Minibinder design against a Sphingobium amiense DUF302 protein

A proline, presenting its nonpolar ring from the side of a helix, marks this site on the DUF302 domain-containing protein of Sphingobium amiense. The binder has 92 residues. All structures and binding outcomes here are computed, not measured.

Target sequence: MIFTSDLPYRELVPAFEAQLGRYDHPIGEQLVRDQATWSDAEATIGRMQGPHGMMIFFRIDLGPTASLKGQRRECTLYLIGNPLIATQIVAHDIRAGLLVPFGVQIYSDGGNAMISYNRPSSALASLGNAEIDKIGQGLDAKIETVIKAIV

Starting binder sequence: RRPSLLERLREAARDGDIDGLLDAFGYSDPAQRIDSLLQFVELSIEYGAVDDDDEADDVDRILDQAAEYARENLGLDVSAQVDRILELLRER

Here is the predicted structure of the unmutated complex.
Amino acid sequence: MIFTSDLPYRELVPAFEAQLGRYDHPIGEQLVRDQATWSDAEATIGRMQGPHGMMIFFRIDLGPTASLKGQRRECTLYLIGNPLIATQIVAHDIRAGLLVPFGVQIYSDGGNAMISYNRPSSALASLGNAEIDKIGQGLDAKIETVIKAIV
Amino acid sequence: RRPSLLERLREAARDGDIDGLLDAFGYSDPAQRIDSLLQFVELSIEYGAVDDDDEADDVDRILDQAAEYARENLGLDVSAQVDRILELLRER
């Protein structure tokens, strides 16, 4: 999937991130250390999600390093997801842990900025599980909602 | 073309429209809206979306209005975060 934006890269990155929450890794680790109940974990993680139920786990600005070769390069890579959804998926098939959270890229190649990702449902379909396929289609809808909210 | 999120915030700030500033962020919780707004502004500066002095003046207005709202309506002191963002703005 590739979405072409009217925004330049420097404006698209902040606008995209404004539609997502941020996973707080130290808080997540504390839940495990404290052996939190699922109810407490669900509430705590739920407060981290963005307005559309998605959050950033990792963010890597690859542009500066790639630009060291002499040409300006604009690329930021994200791992995006929701642990409350991911735990349901891996409960059906632990191999899904390779496929969630999923990658999203923002880049420019001298023109408009673009958002690129592989549909979560397409990746998850390789596992051959009908319950996972349904959840994967829900993830497709969530990332599409995030992209549509950028104006 | 449609105005960007930054352009909408700048216009709202010039009009003194705090509700417009916060409604641009989709959270239901006003404290999360403030946090999202401040993170958006910080990232916009870091990525070079705030370029000239008019843009910087508008960002200063955005920050002042967000901080006032947080203090007056939420009892939330965001001055440390705003000061950090203002330093980034000066260093741009």

The binder's third helix lays Phe40, Leu43 and Ser44 around that proline, target Pro14, with Gln32, Gln39 and Tyr47 making hydrogen bonds on either side. Each candidate edits the best design so far and replaces it only if predicted to bind better.

1. In this binder, serine 36 to aspartate sharply reduces predicted binding. The third-helix serine only grazes target Ala18. Aspartate forms a salt bridge with target Arg22, but binder Gln39 loses its hydrogen bond to that arginine, so the new pairing may displace an existing one. The starting design stays.

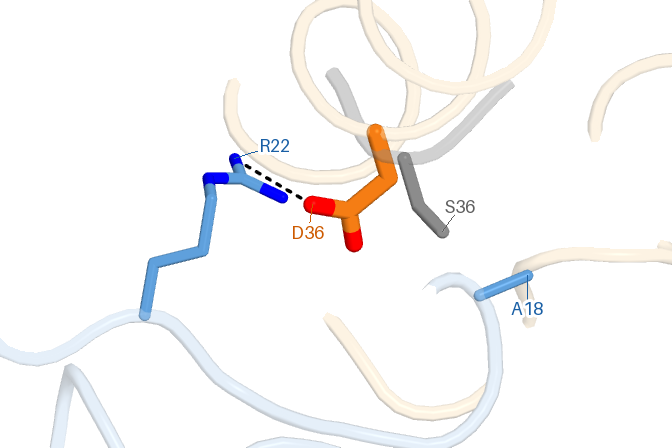
Serine 36 to aspartate near target Ala18 and Arg22, with the old side chain gray, the new one orange and target residues blue. Here and below, any dashes link polar atoms that lie close in one sampled model; a bond that most other predictions lack is treated as absent in the text.

2. For the variant with arginine 8 to leucine and phenylalanine 40 to leucine, predicted affinity declines steeply. Position 8, in the first helix, loses a faint touch on target Val151. Leu40 meets target Glu17 and Ala18 instead of Pro14 and Ala15, while binder Arg2, Ser4 and Phe25 lose their contacts. The interface seems to shift, though neither edit can be singled out.

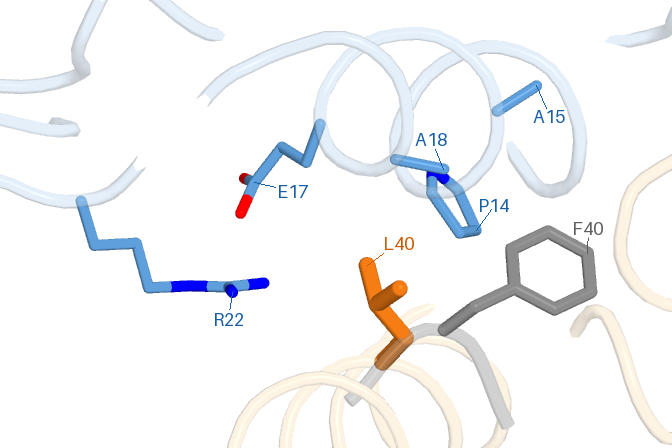
Phenylalanine 40 to leucine, with target Pro14, Ala15, Glu17 and Ala18.

3. Against the best design so far, arginine 2 to lysine with phenylalanine 40 to glutamine loses heavily on predicted affinity. The N-terminal arginine lay against target Val151, and the phenylalanine covered target Pro14 and Ala15. No reliable complex emerges. A polar amide plausibly suits that nonpolar patch poorly, but the lysine may contribute.

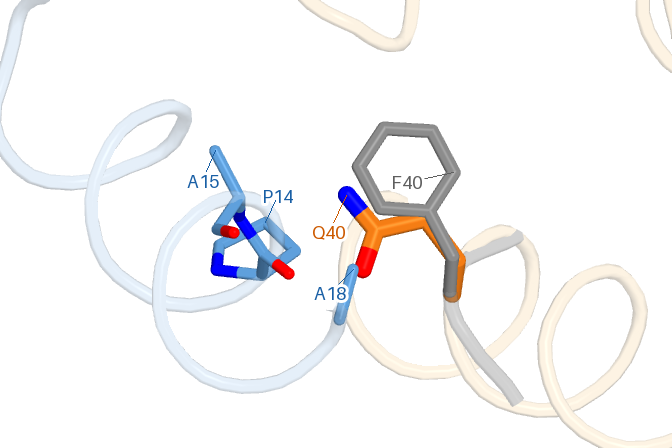
Phenylalanine 40 to glutamine, with target Pro14, Ala15 and Ala18.

4. In this binder, serine 44 to alanine reduces predicted binding. Both side chains rest against target Pro14, so the contacts do not explain the cost of removing the hydroxyl.

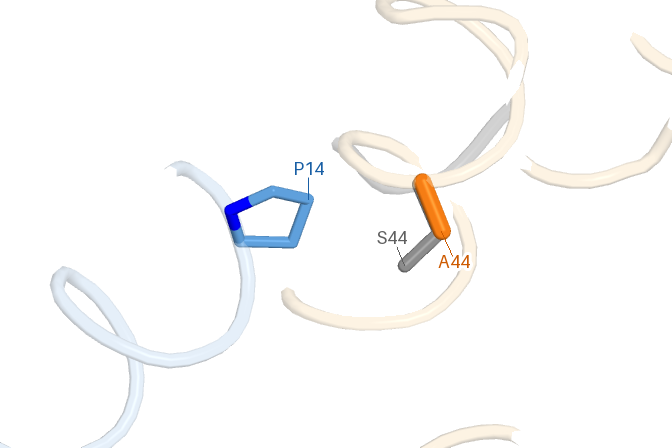
Serine 44 to alanine beside target Pro14.

5. With tyrosine 47 to tryptophan and glycine 48 to aspartate, modelled affinity falls steeply. The tyrosine sits against target Tyr9, Arg10 and Val13 and hydrogen-bonds to Arg59, Asp61 and Thr76 on the target's strands. Tryptophan keeps much of the packing but none of those bonds. Asp48 retains the backbone bond to target Arg10, though a side chain may strain this loop just past the helix.

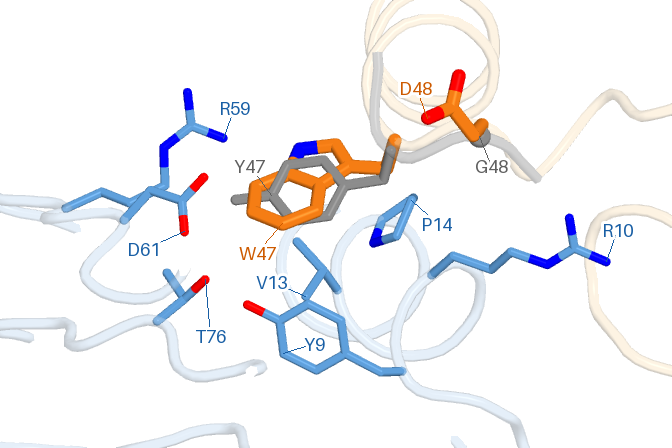
Tyrosine 47 to tryptophan and glycine 48 to aspartate, with target Tyr9, Arg10, Arg59, Asp61 and Thr76.

6. Against the best design so far, alanine 49 to leucine roughly ties on predicted affinity. The larger loop residue reaches target Glu11 as well as Arg10, but binder Ser4 loses its bond to Glu11, and Phe40 and Tyr47 lose some packing. Gains and losses appear to cancel, and alanine stays.

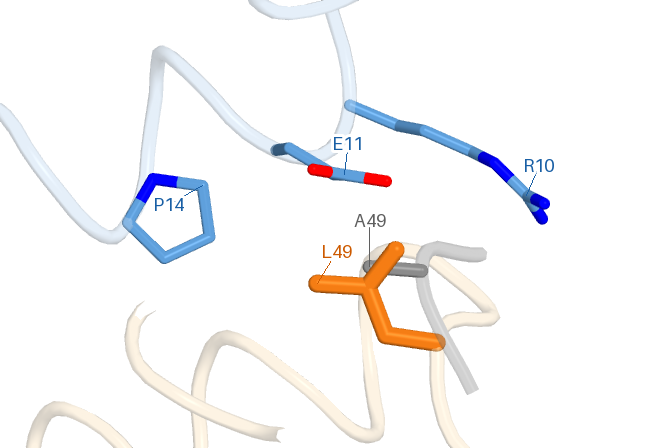
Alanine 49 to leucine, with target Arg10, Glu11 and Pro14.

7. In this binder, glutamine 32 to aspartate with glutamine 39 to tryptophan weakens predicted binding. The shorter Asp32 gives up the hydrogen bond to the backbone of target Arg47, as expected of a carboxylate that cannot donate one. Trp39 still lies against target Arg22 but hydrogen-bonds to Glu17 instead. Either edit could be responsible.

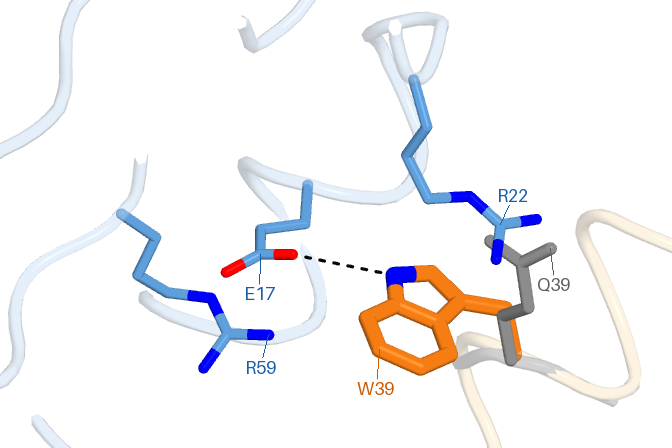
Glutamine 39 to tryptophan, with target Glu17, Arg22 and Arg59.

8. For the phenylalanine 25 to tryptophan variant, computed affinity drops sharply. Either ring reaches target Ala18 from this loop, but with tryptophan, binder Arg2 and Ser4 lose their contacts and Gln39 no longer packs against target Arg22. The extra bulk may nudge the binder out of position.

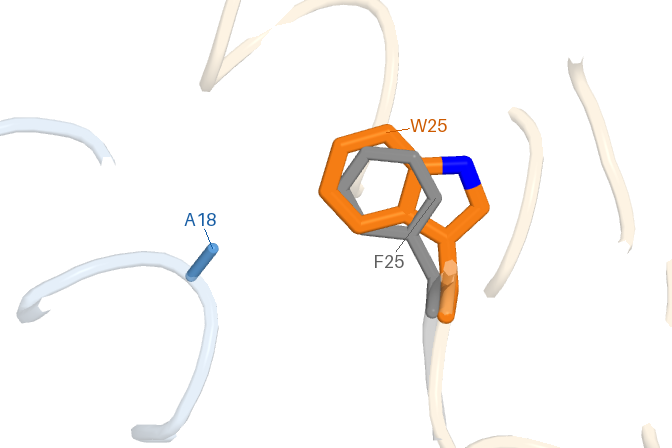
Phenylalanine 25 to tryptophan beside target Ala18.

9. Against the best design so far, glutamine 39 to asparagine with leucine 43 to phenylalanine loses badly on predicted affinity. The glutamine engaged target Arg22, and the leucine fitted among target Val13, Pro14 and Glu17. The variant has no dependable placement. Crowding by the ring and the amide's shorter reach are both possible causes.

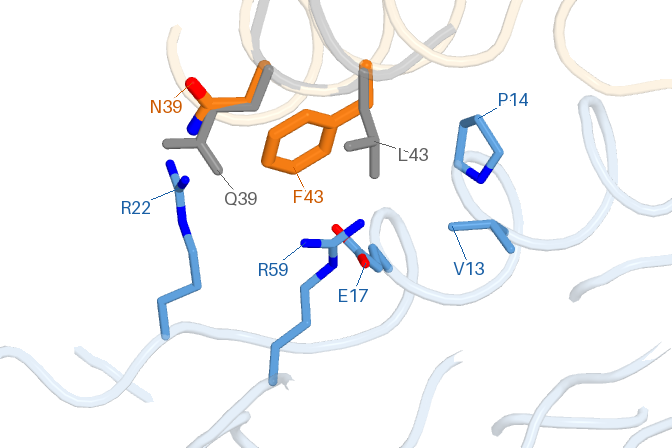
Glutamine 39 to asparagine and leucine 43 to phenylalanine, with target Val13, Pro14, Glu17 and Arg22.

10. In this binder, leucine 43 to phenylalanine with aspartate 51 to glycine greatly reduces predicted binding. Again the bound position is uncertain. Glycine cannot make this loop's salt bridge with target Arg10, but Phe43 is shared with the previous candidate, which suggests the ring is too large.

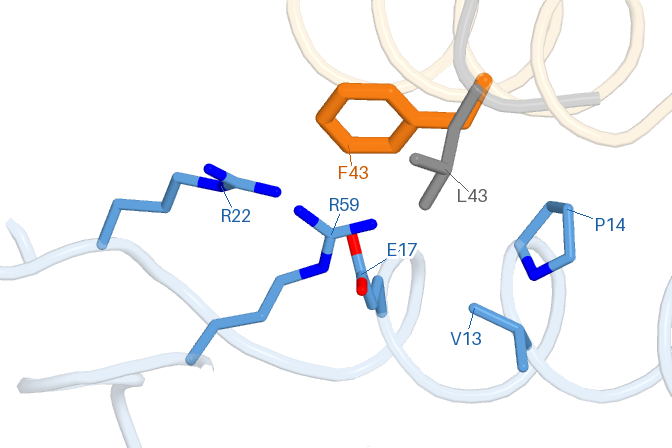
Leucine 43 to phenylalanine, with target Val13, Pro14 and Glu17.

11. For the variant with phenylalanine 40 to glutamate and tyrosine 47 to arginine, predicted affinity declines steeply. No trustworthy complex forms. Both edits replace a ring with a charge, one by target Pro14 and the other near target Arg10 and Arg59. Burial of charge or repulsion could explain the result.

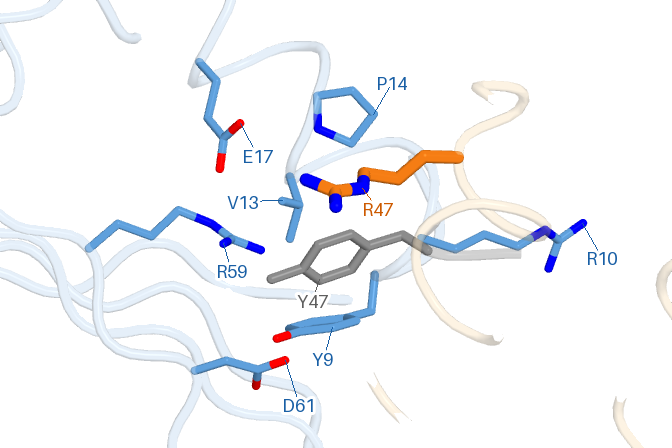
Tyrosine 47 to arginine, with target Tyr9, Arg10, Val13, Arg59 and Asp61.

12. Against the best design so far, leucine 43 to alanine with glycine 48 to asparagine loses on predicted affinity. Alanine keeps target Pro14 but no longer reaches Val13 or Glu17, while Asn48 preserves the backbone bond to target Arg10. An underfilled interface is plausible, as is a cost for replacing glycine.

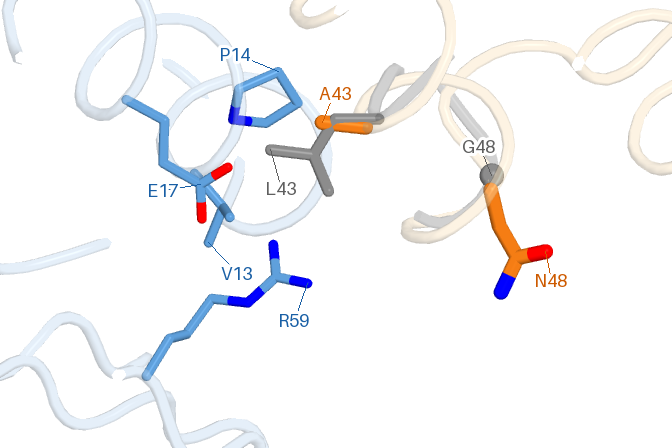
Leucine 43 to alanine and glycine 48 to asparagine, with target Val13, Pro14 and Glu17.

13. In this binder, tyrosine 47 to tryptophan alone reduces predicted binding. The hydrogen bonds to target Arg59, Asp61 and Thr76 again disappear, and binder Phe25, Gln39 and Leu43 lose packing. Tyrosine's size and hydroxyl both seem useful. The drop is smaller than in candidate 5, suggesting that Asp48 added its own penalty there.

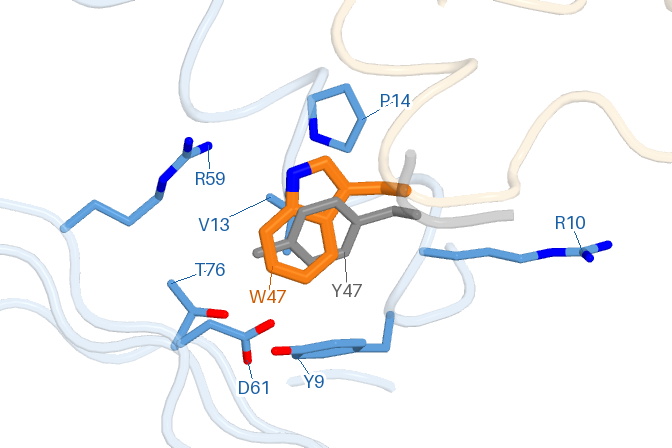
Tyrosine 47 to tryptophan, with target Tyr9, Val13, Arg59, Asp61 and Thr76.

14. With leucine 5 to isoleucine and glutamine 39 to serine, modelled affinity declines. In the first helix, Ile5 meets target Ala15 where leucine only brushed Ala18, and neighbouring Ser4 loses its bond to target Glu11. Ser39 scarcely reaches target Arg22 and may be too short, although the edits are not separated. The starting design remains the best so far.

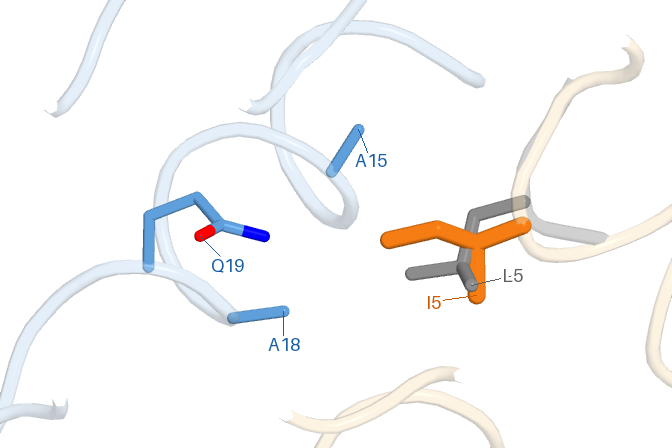
Leucine 5 to isoleucine, with target Ala15, Ala18 and Gln19.

15. Against the best design so far, glutamine 39 to asparagine with leucine 43 to valine wins on predicted affinity. Valine keeps target Val13, Pro14 and Glu17, and asparagine lies against target Arg22 without the former hydrogen bond. Binder Glu46 gains a salt bridge with target Arg59, and binder Tyr27 bonds to the backbone of target Leu20, while Arg2 and Ser4 let go. The shorter side chains may let the helix settle closer. Candidate 9 differs only in having Phe43, so valine clearly suits this setting better than the ring. Both edits are carried forward.

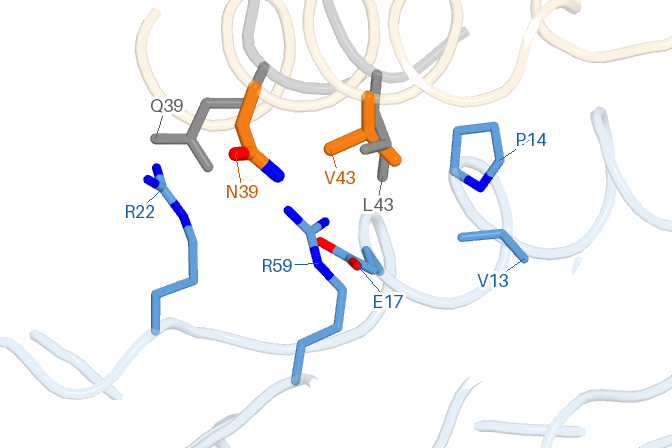
Glutamine 39 to asparagine and leucine 43 to valine, with target Val13, Pro14, Glu17, Arg22 and Arg59.

16. In this binder, tyrosine 27 to phenylalanine boosts predicted binding. The loop residue gives up its hydrogen bond to target Leu20 but now nestles against Leu20 and Gly21 as well as Gly50 and Pro51. Binder Gln32 adds a bond to the backbone of target Gln49. Without its hydroxyl, the ring probably seats more snugly between these target loops. The edit is kept.

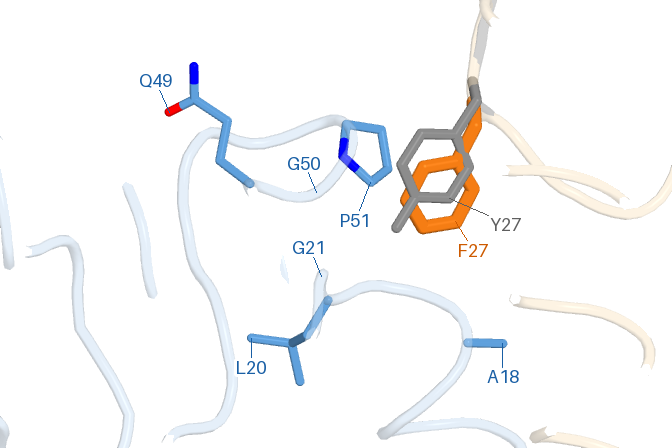
Tyrosine 27 to phenylalanine, with target Leu20, Gly21, Gly50 and Pro51.

Candidate 16 is the best overall, carrying Phe27, Asn39 and Val43. It is predicted to bind far better than the start, with a confidently modelled interface.

Final binder sequence: RRPSLLERLREAARDGDIDGLLDAFGFSDPAQRIDSLLNFVEVSIEYGAVDDDDEADDVDRILDQAAEYARENLGLDVSAQVDRILELLRER

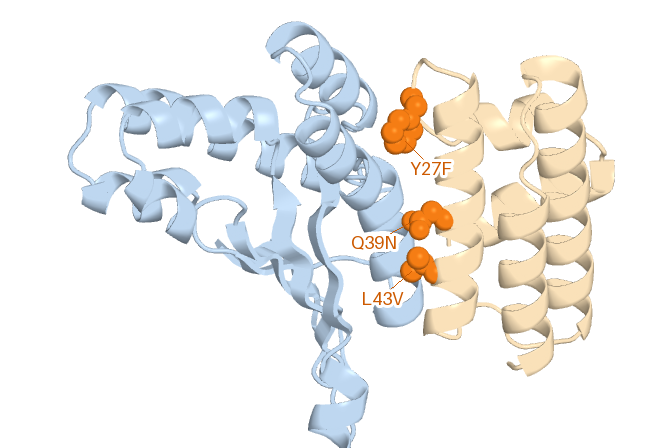
The final complex, with the target pale blue, the binder pale orange and side chains that differ from the start as orange spheres.

The predictions favor a close, mostly nonpolar fit around target Pro14, made by binder Phe40, Val43 and Ser44. Position 43 appears to want a modest aliphatic side chain, since variants with alanine or phenylalanine fare worse. Phenylalanine is preferred at binder position 25, against target Ala18, and at 27, between the target loops. Binder Tyr47 is best left with its hydroxyl, which in the final model bonds to target Thr76.

Polar contacts border this core. Binder Gln32 bonds to the backbone of target Arg47 and Gln49, and binder Asn39 to target Glu17. Binder Asp35, Glu46 and Asp51 pair with target Arg22, Arg59 and Arg10, respectively. The predictions argue against tryptophan at binder positions 25 and 47, and against aspartate at 36 despite its salt bridge. On the weaker evidence of paired edits, they also discourage polar side chains at 40, arginine at 47 and replacing Gly48.